Q: How does this 63-residue minibinder sit on its target, a halobacterial output domain-containing protein, or possibly one domain of it?

Target: MDSYDCTATLEWWANPSMCLGSFRVTLTVSMLSDGRRRIAAPRSPMSEPERERLDLLLRLDPVCSLRFEDDSTVLVHVNAEDADGRLVLSPCESAAP

Starting binder: PPNMTPAEIVKGEKGRYPNGPPFADKSLAFYKRILRELEKRPKLYADLIAMVKAEIERREAAQ

A: Its first helix rests against target Phe68, and the following loop runs past target Thr73 and Trp13. Helices two and three cover target Trp12, Met18, Leu20, Leu56 and Leu60. All structures and binding effects here are computed, not measured. This design is the first reference, the running best against which each variant is compared.

Q: Binder loop residue Lys26 forms a salt bridge with target Asp61. Is Lys26Trp helpful, harmful or neutral?

A: Neutral, by prediction. Tryptophan lies against target Ala14, Asp61 and Ala96 and hydrogen-bonds to Ala14's backbone, perhaps just offsetting the lost bridge.

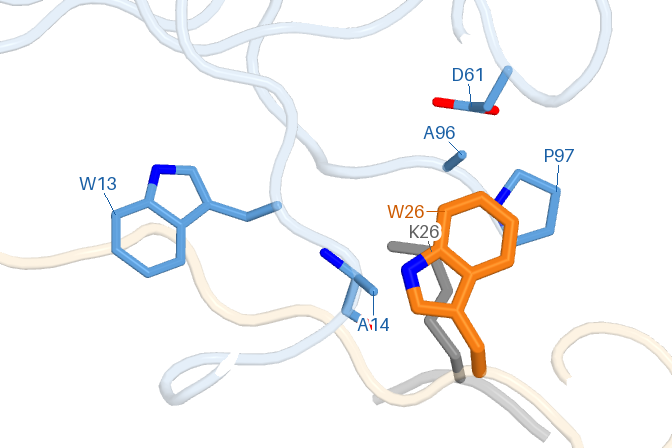
Lys26Trp, old side chain gray and new orange, with target Ala14, Asp61 and Ala96 in blue. Here and below, any dashes link polar atoms that lie close in one sampled model; a bond that most other predictions lack is treated as absent in the text.

Q: Binder Pro18, in the loop, makes backbone hydrogen bonds with target Thr73. Would Pro18Ile strengthen binding?

A: No, predicted binding stays about the same. Isoleucine keeps those bonds and touches target Ser94, while binder Gly20 loses its bond to target Thr73.

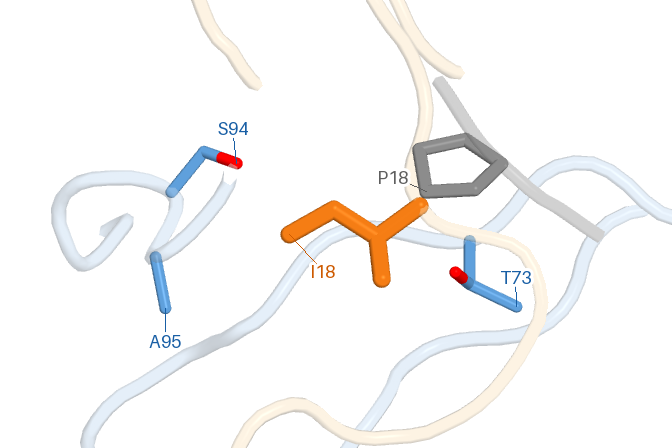
Pro18Ile beside target Thr73 and Ser94.

Q: Back at the bridge to target Asp61, does Lys26Tyr tend to improve or spoil binding?

A: It is predicted to improve it, and this variant becomes the reference. Tyrosine contacts target Ala14 and hydrogen-bonds to target Asp61. Combining a ring with a polar partner for that carboxylate may explain its edge over lysine and tryptophan.

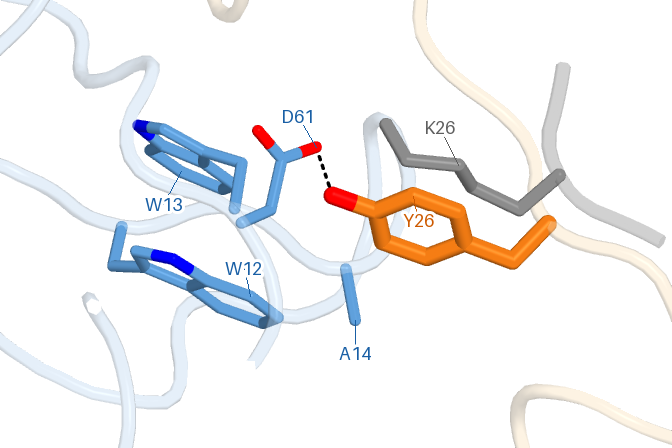
Lys26Tyr beside target Ala14 and Asp61.

Q: Binder loop residue Asn19 touches target Asp71 and has a backbone hydrogen bond to target Arg67. Which way, if any, does Asn19Thr move binding?

A: Upward in the model, so the mutation is kept. The unchanged contacts don't explain why, though branched threonine may steady the loop.

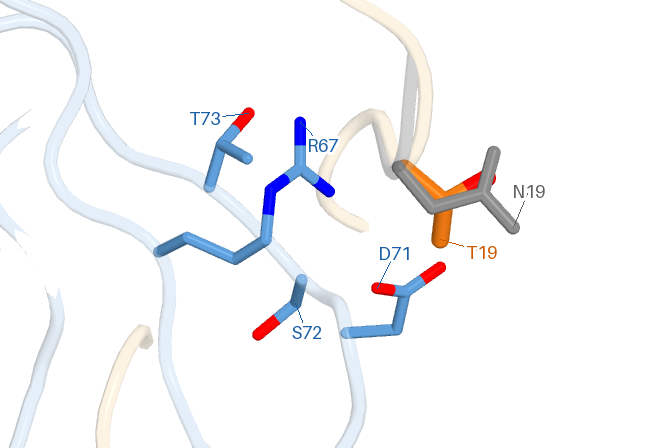
Asn19Thr beside target Arg67 and Asp71.

Q: Binder Phe30, in helix two, now leans on target Leu60. How does Phe30Trp rate?

A: It hurts predicted binding badly. Tryptophan also reaches target Trp12 and Asp61, but binder Tyr26 loses its hydrogen bond to that aspartate, suggesting crowding.

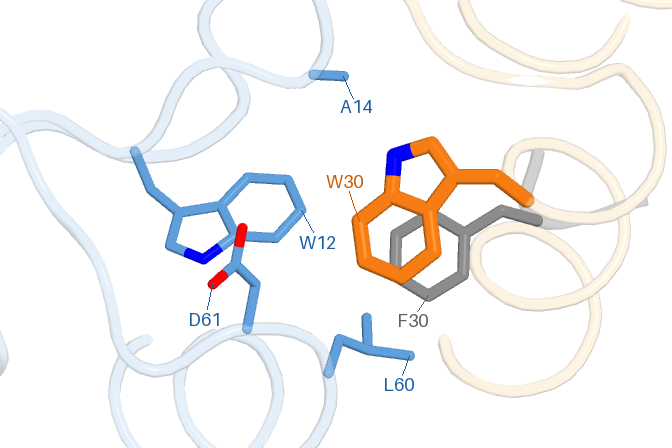
Phe30Trp among target Trp12, Leu60 and Asp61.

Q: Neither the binder's terminal Pro1 nor its helix-three Ala50 steadily touches the target. Would Pro1Asn with Ala50Pro bind more strongly?

A: Yes, by prediction, and both join the reference. Neither new residue makes steady contact, but binder Leu44 gains contacts with target Pro49, Glu52 and Arg53. Proline may reshape helix three, though neither mutation can be credited alone.

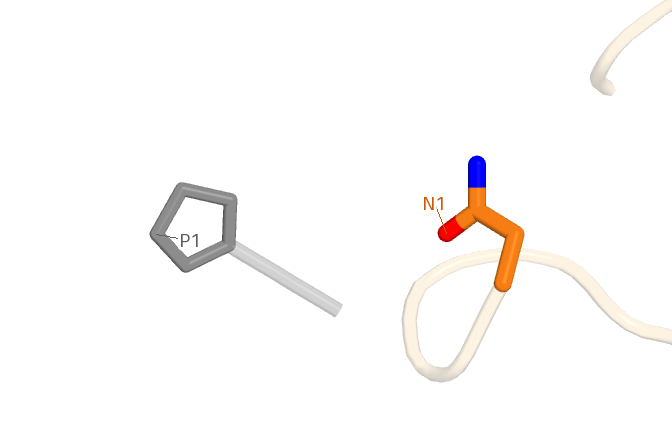
Pro1Asn, with the old binder overlaid on the new pose and no target residue close enough to draw.

Q: Binder Arg41, in the loop before helix three, pairs with target Glu52. Does Arg41Lys improve or spoil binding?

A: It seems to do neither in the model. Lysine, also positive, preserves the salt bridge.

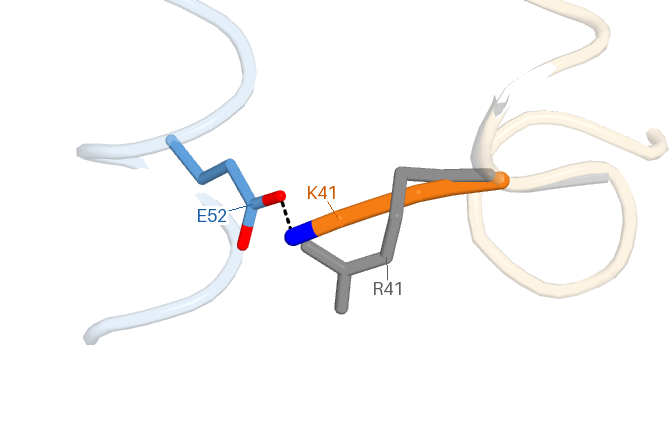
Arg41Lys beside target Glu52.

Q: Binder loop residue Ala24 only grazes target Trp13 through Pro16. Where does Ala24Leu take binding?

A: Predicted binding stays put. Leucine reaches target Trp13 and Ala95, but these contacts apparently add little.

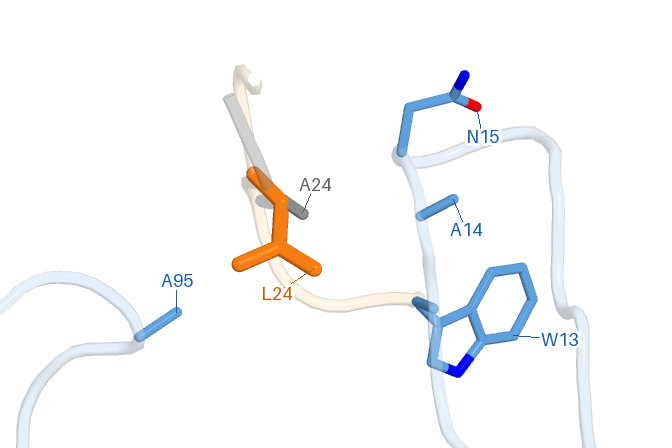
Ala24Leu beside target Trp13 and Ala95.

Q: Arg41Leu removes the charge facing target Glu52. Helpful, harmful or neutral?

A: Neutral, as computed. Leucine hardly reaches that glutamate, suggesting the salt bridge is dispensable.

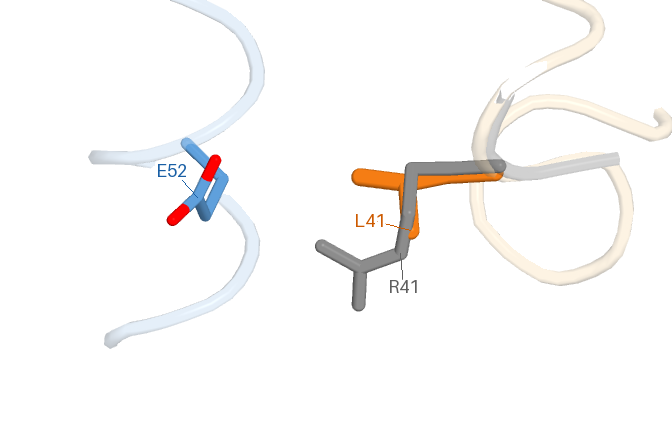
Arg41Leu beside target Glu52.

Q: Binder Phe30 touches target Leu60, and binder Asp47, in helix three, now forms a salt bridge with target Arg53. Would Phe30Val with Asp47Gly strengthen binding?

A: No, it is expected to weaken sharply. Neither replacement holds a steady contact, and binder Leu44 loses its backbone bond to target Arg53. Lost packing and lost charge pairing could both contribute.

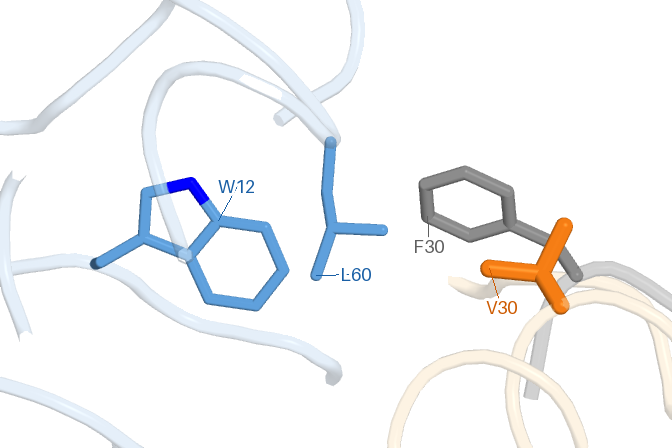
Phe30Val with target Trp12 and Leu60.

Q: Do Ala24Val, at the light contact around target Ala14, and Arg41Tyr, at the bridge to target Glu52, together improve or spoil binding?

A: Neither, by prediction. Valine meets target Ala14 while tyrosine finds no steady partner. Both positions seem tolerant.

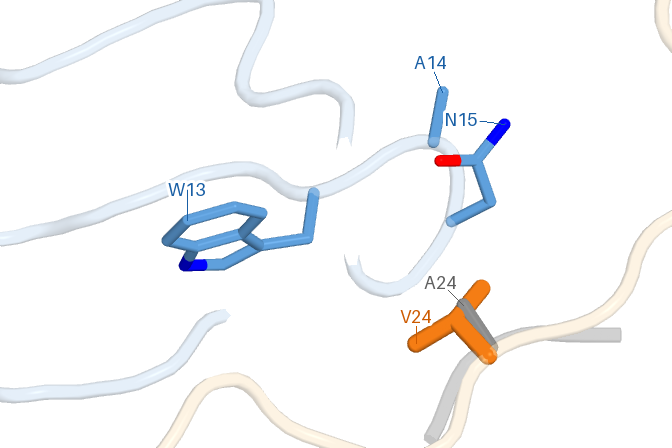
Ala24Val beside target Trp13, Ala14 and Asn15.

Q: In helix three, binder Leu48 touches target Leu20 and Arg53, and binder Glu55 touches target Met18. Which way does Leu48Phe with Glu55Lys move binding?

A: Steeply downward in the model. Phenylalanine keeps leucine's partners, but lysine only brushes target Met18, and binder Val52 and Ile34 lose target Leu20 and Trp12, respectively. The ring may wedge the helices away, or the charge reversal may be responsible.

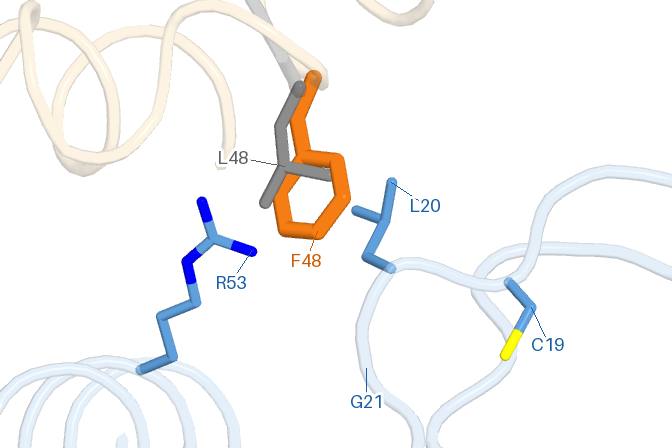
Leu48Phe beside target Leu20 and Arg53.

Q: How does Pro18Ser rate, at the backbone pairing with target Thr73?

A: It hurts predicted binding. The hydrogen bonds survive, so contacts don't explain it. Serine may leave the loop more flexible than either proline or isoleucine does.

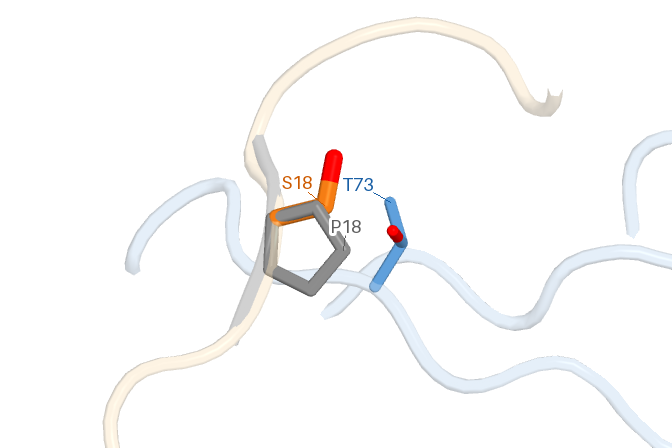
Pro18Ser beside target Thr73.

Q: Binder Ile9, in helix one, touches target Tyr4 and Val29, with a backbone bond to target Arg37. Binder Glu37, in helix two, touches target Leu56. Would Ile9Pro with Glu37Tyr bind more strongly?

A: No, predicted binding is far weaker, and the pose shifts. Tyrosine touches target Leu56 and Leu60, but proline has no steady contact, and binder Pro6, Ala7 and Val10 all leave target Phe68. Proline plausibly disrupts helix one, though its effect isn't isolated.

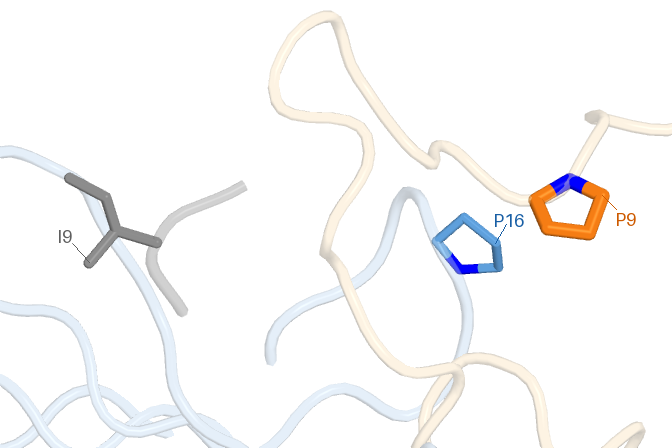
Ile9Pro with target Pro16, the old binder overlaid on the new pose.

Q: Binder Ala7, in helix one, sits against target Phe68. Does Ala7Met improve or spoil binding?

A: It is predicted to spoil it severely. Methionine keeps that contact and adds target Asp70, but binder Pro6 leaves target Phe68 and binder Pro18 loses its bonds to target Thr73. The extra bulk probably displaces the loop.

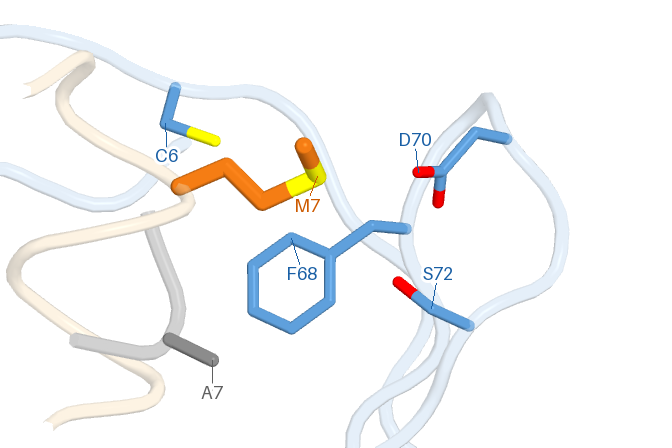
Ala7Met near target Phe68 and Asp70, the old binder overlaid on the new pose.

Q: Returning to the contacts with target Leu60 and Arg53, where does Phe30Val with Asp47Glu move binding?

A: Downward, as computed. Neither new residue makes steady contact, although glutamate keeps the charge. The drop is milder than with Phe30Val and Asp47Gly, perhaps because glutamate suits a helix better than glycine.

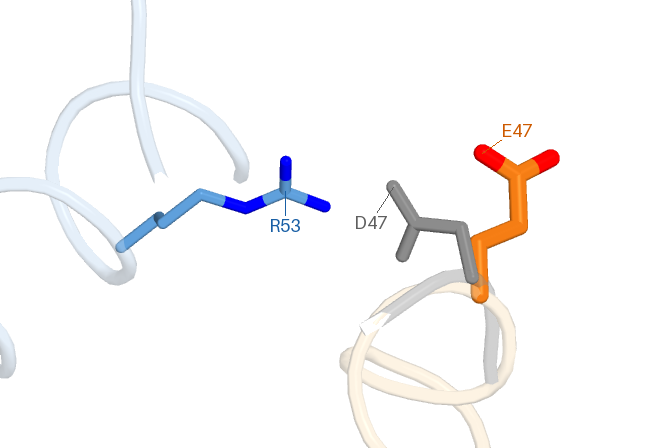
Asp47Glu with target Arg53.

Q: Binder Arg33, in helix two, lies against target Leu60. Does Arg33Lys help or hurt?

A: The prediction is neutral. Lysine keeps the contact, probably because its hydrocarbon stretch serves equally well.

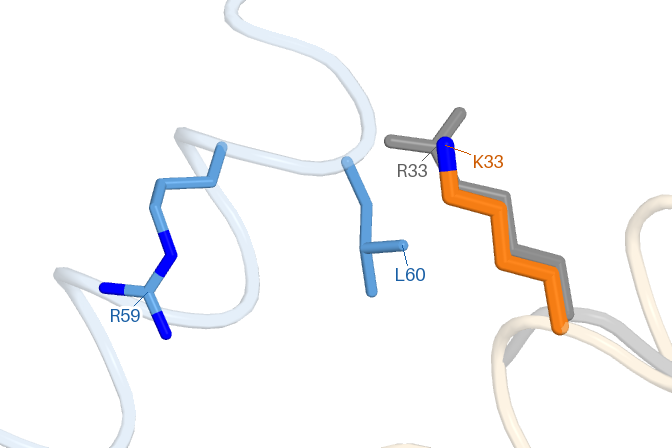
Arg33Lys beside target Arg59 and Leu60.

Q: Would binding strengthen with both Ala7Arg, where alanine meets target Phe68, and Leu48Lys, where leucine meets target Leu20 and Arg53?

A: No, modelled binding weakens greatly. Arginine touches target Phe68 and Val74 and bonds to target Thr73's backbone, while lysine keeps target Leu20 and bonds to target Cys19's backbone. However, binder Tyr17 and Thr19 lose their contacts. Bulk at position 7 may again disturb the loop, and a charge beside leucine may also be costly.

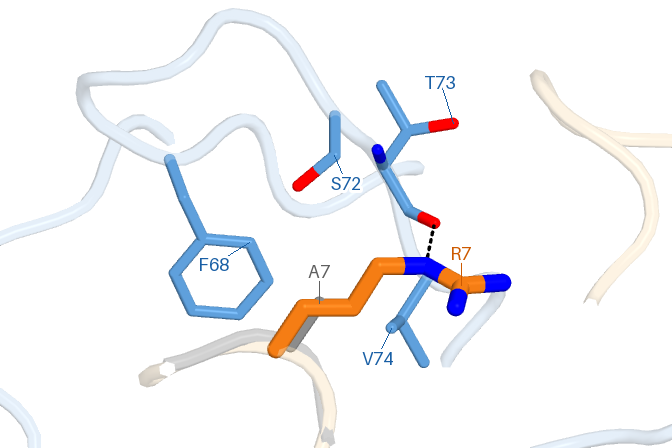
Ala7Arg among target Phe68, Thr73 and Val74.

Q: Does Arg41Ile, replacing the salt bridge to target Glu52, improve or spoil binding?

A: Neither, by prediction. Isoleucine touches the glutamate without pairing charges, again suggesting the bridge matters little.

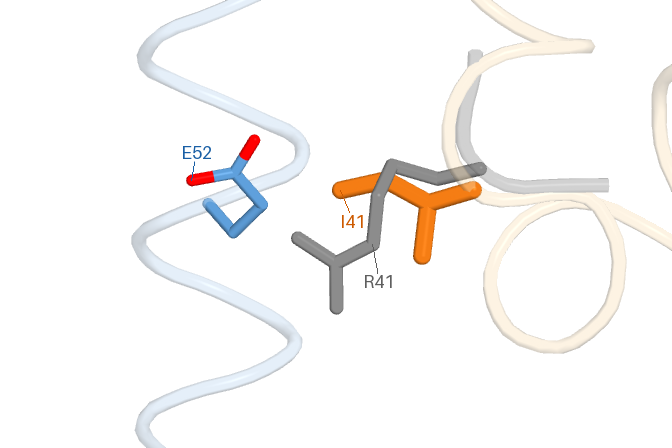
Arg41Ile beside target Glu52.

Q: Which design comes out best?

A: The reference carrying Pro1Asn, Asn19Thr, Lys26Tyr and Ala50Pro. It is predicted to bind far better than the start, with a confidently modelled interface.

Final binder: NPNMTPAEIVKGEKGRYPTGPPFADYSLAFYKRILRELEKRPKLYADLIPMVKAEIERREAAQ

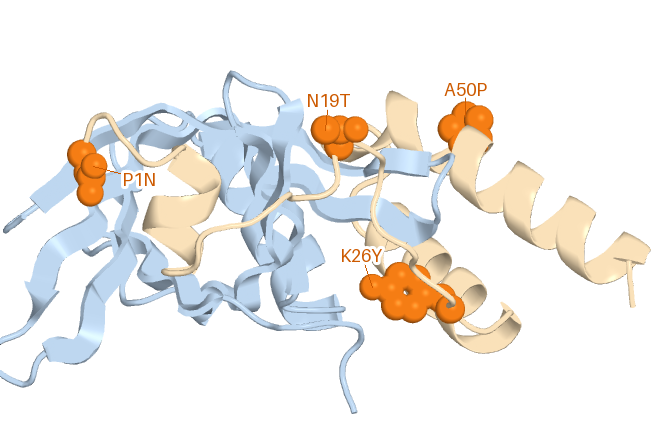
The final complex, target pale blue and binder pale orange, with side chains that differ from the start as orange spheres.

Q: What does this target want from a binder?

A: The predictions favor a close-fitting first helix, with small Ala7 against target Phe68 and hydrophobic Ile9 against target Tyr4 and Val29. In the binder's loop, they favor proline or isoleucine at 18 for backbone pairing with target Thr73, threonine at 19, and tyrosine at 26 to hydrogen-bond with target Asp61.

Further along, they favor binder Phe30 on target Leu60. Binder Leu48 on target Leu20, Asp47 opposite target Arg53 and Glu55 on target Met18 also look worth keeping, though like binder Ile9, Asn1 and Pro50 they are judged only through paired mutations. Binder positions 24, 33 and 41 tolerate the replacements tried, without gain.

The predictions argue against bulk at binder position 7, serine at 18 and tryptophan at 30 and, less certainly, against proline at 9, valine at 30 and a ring or charge at 48. Added contacts seem to be a poor trade when they displace the loop's hydrogen bonds.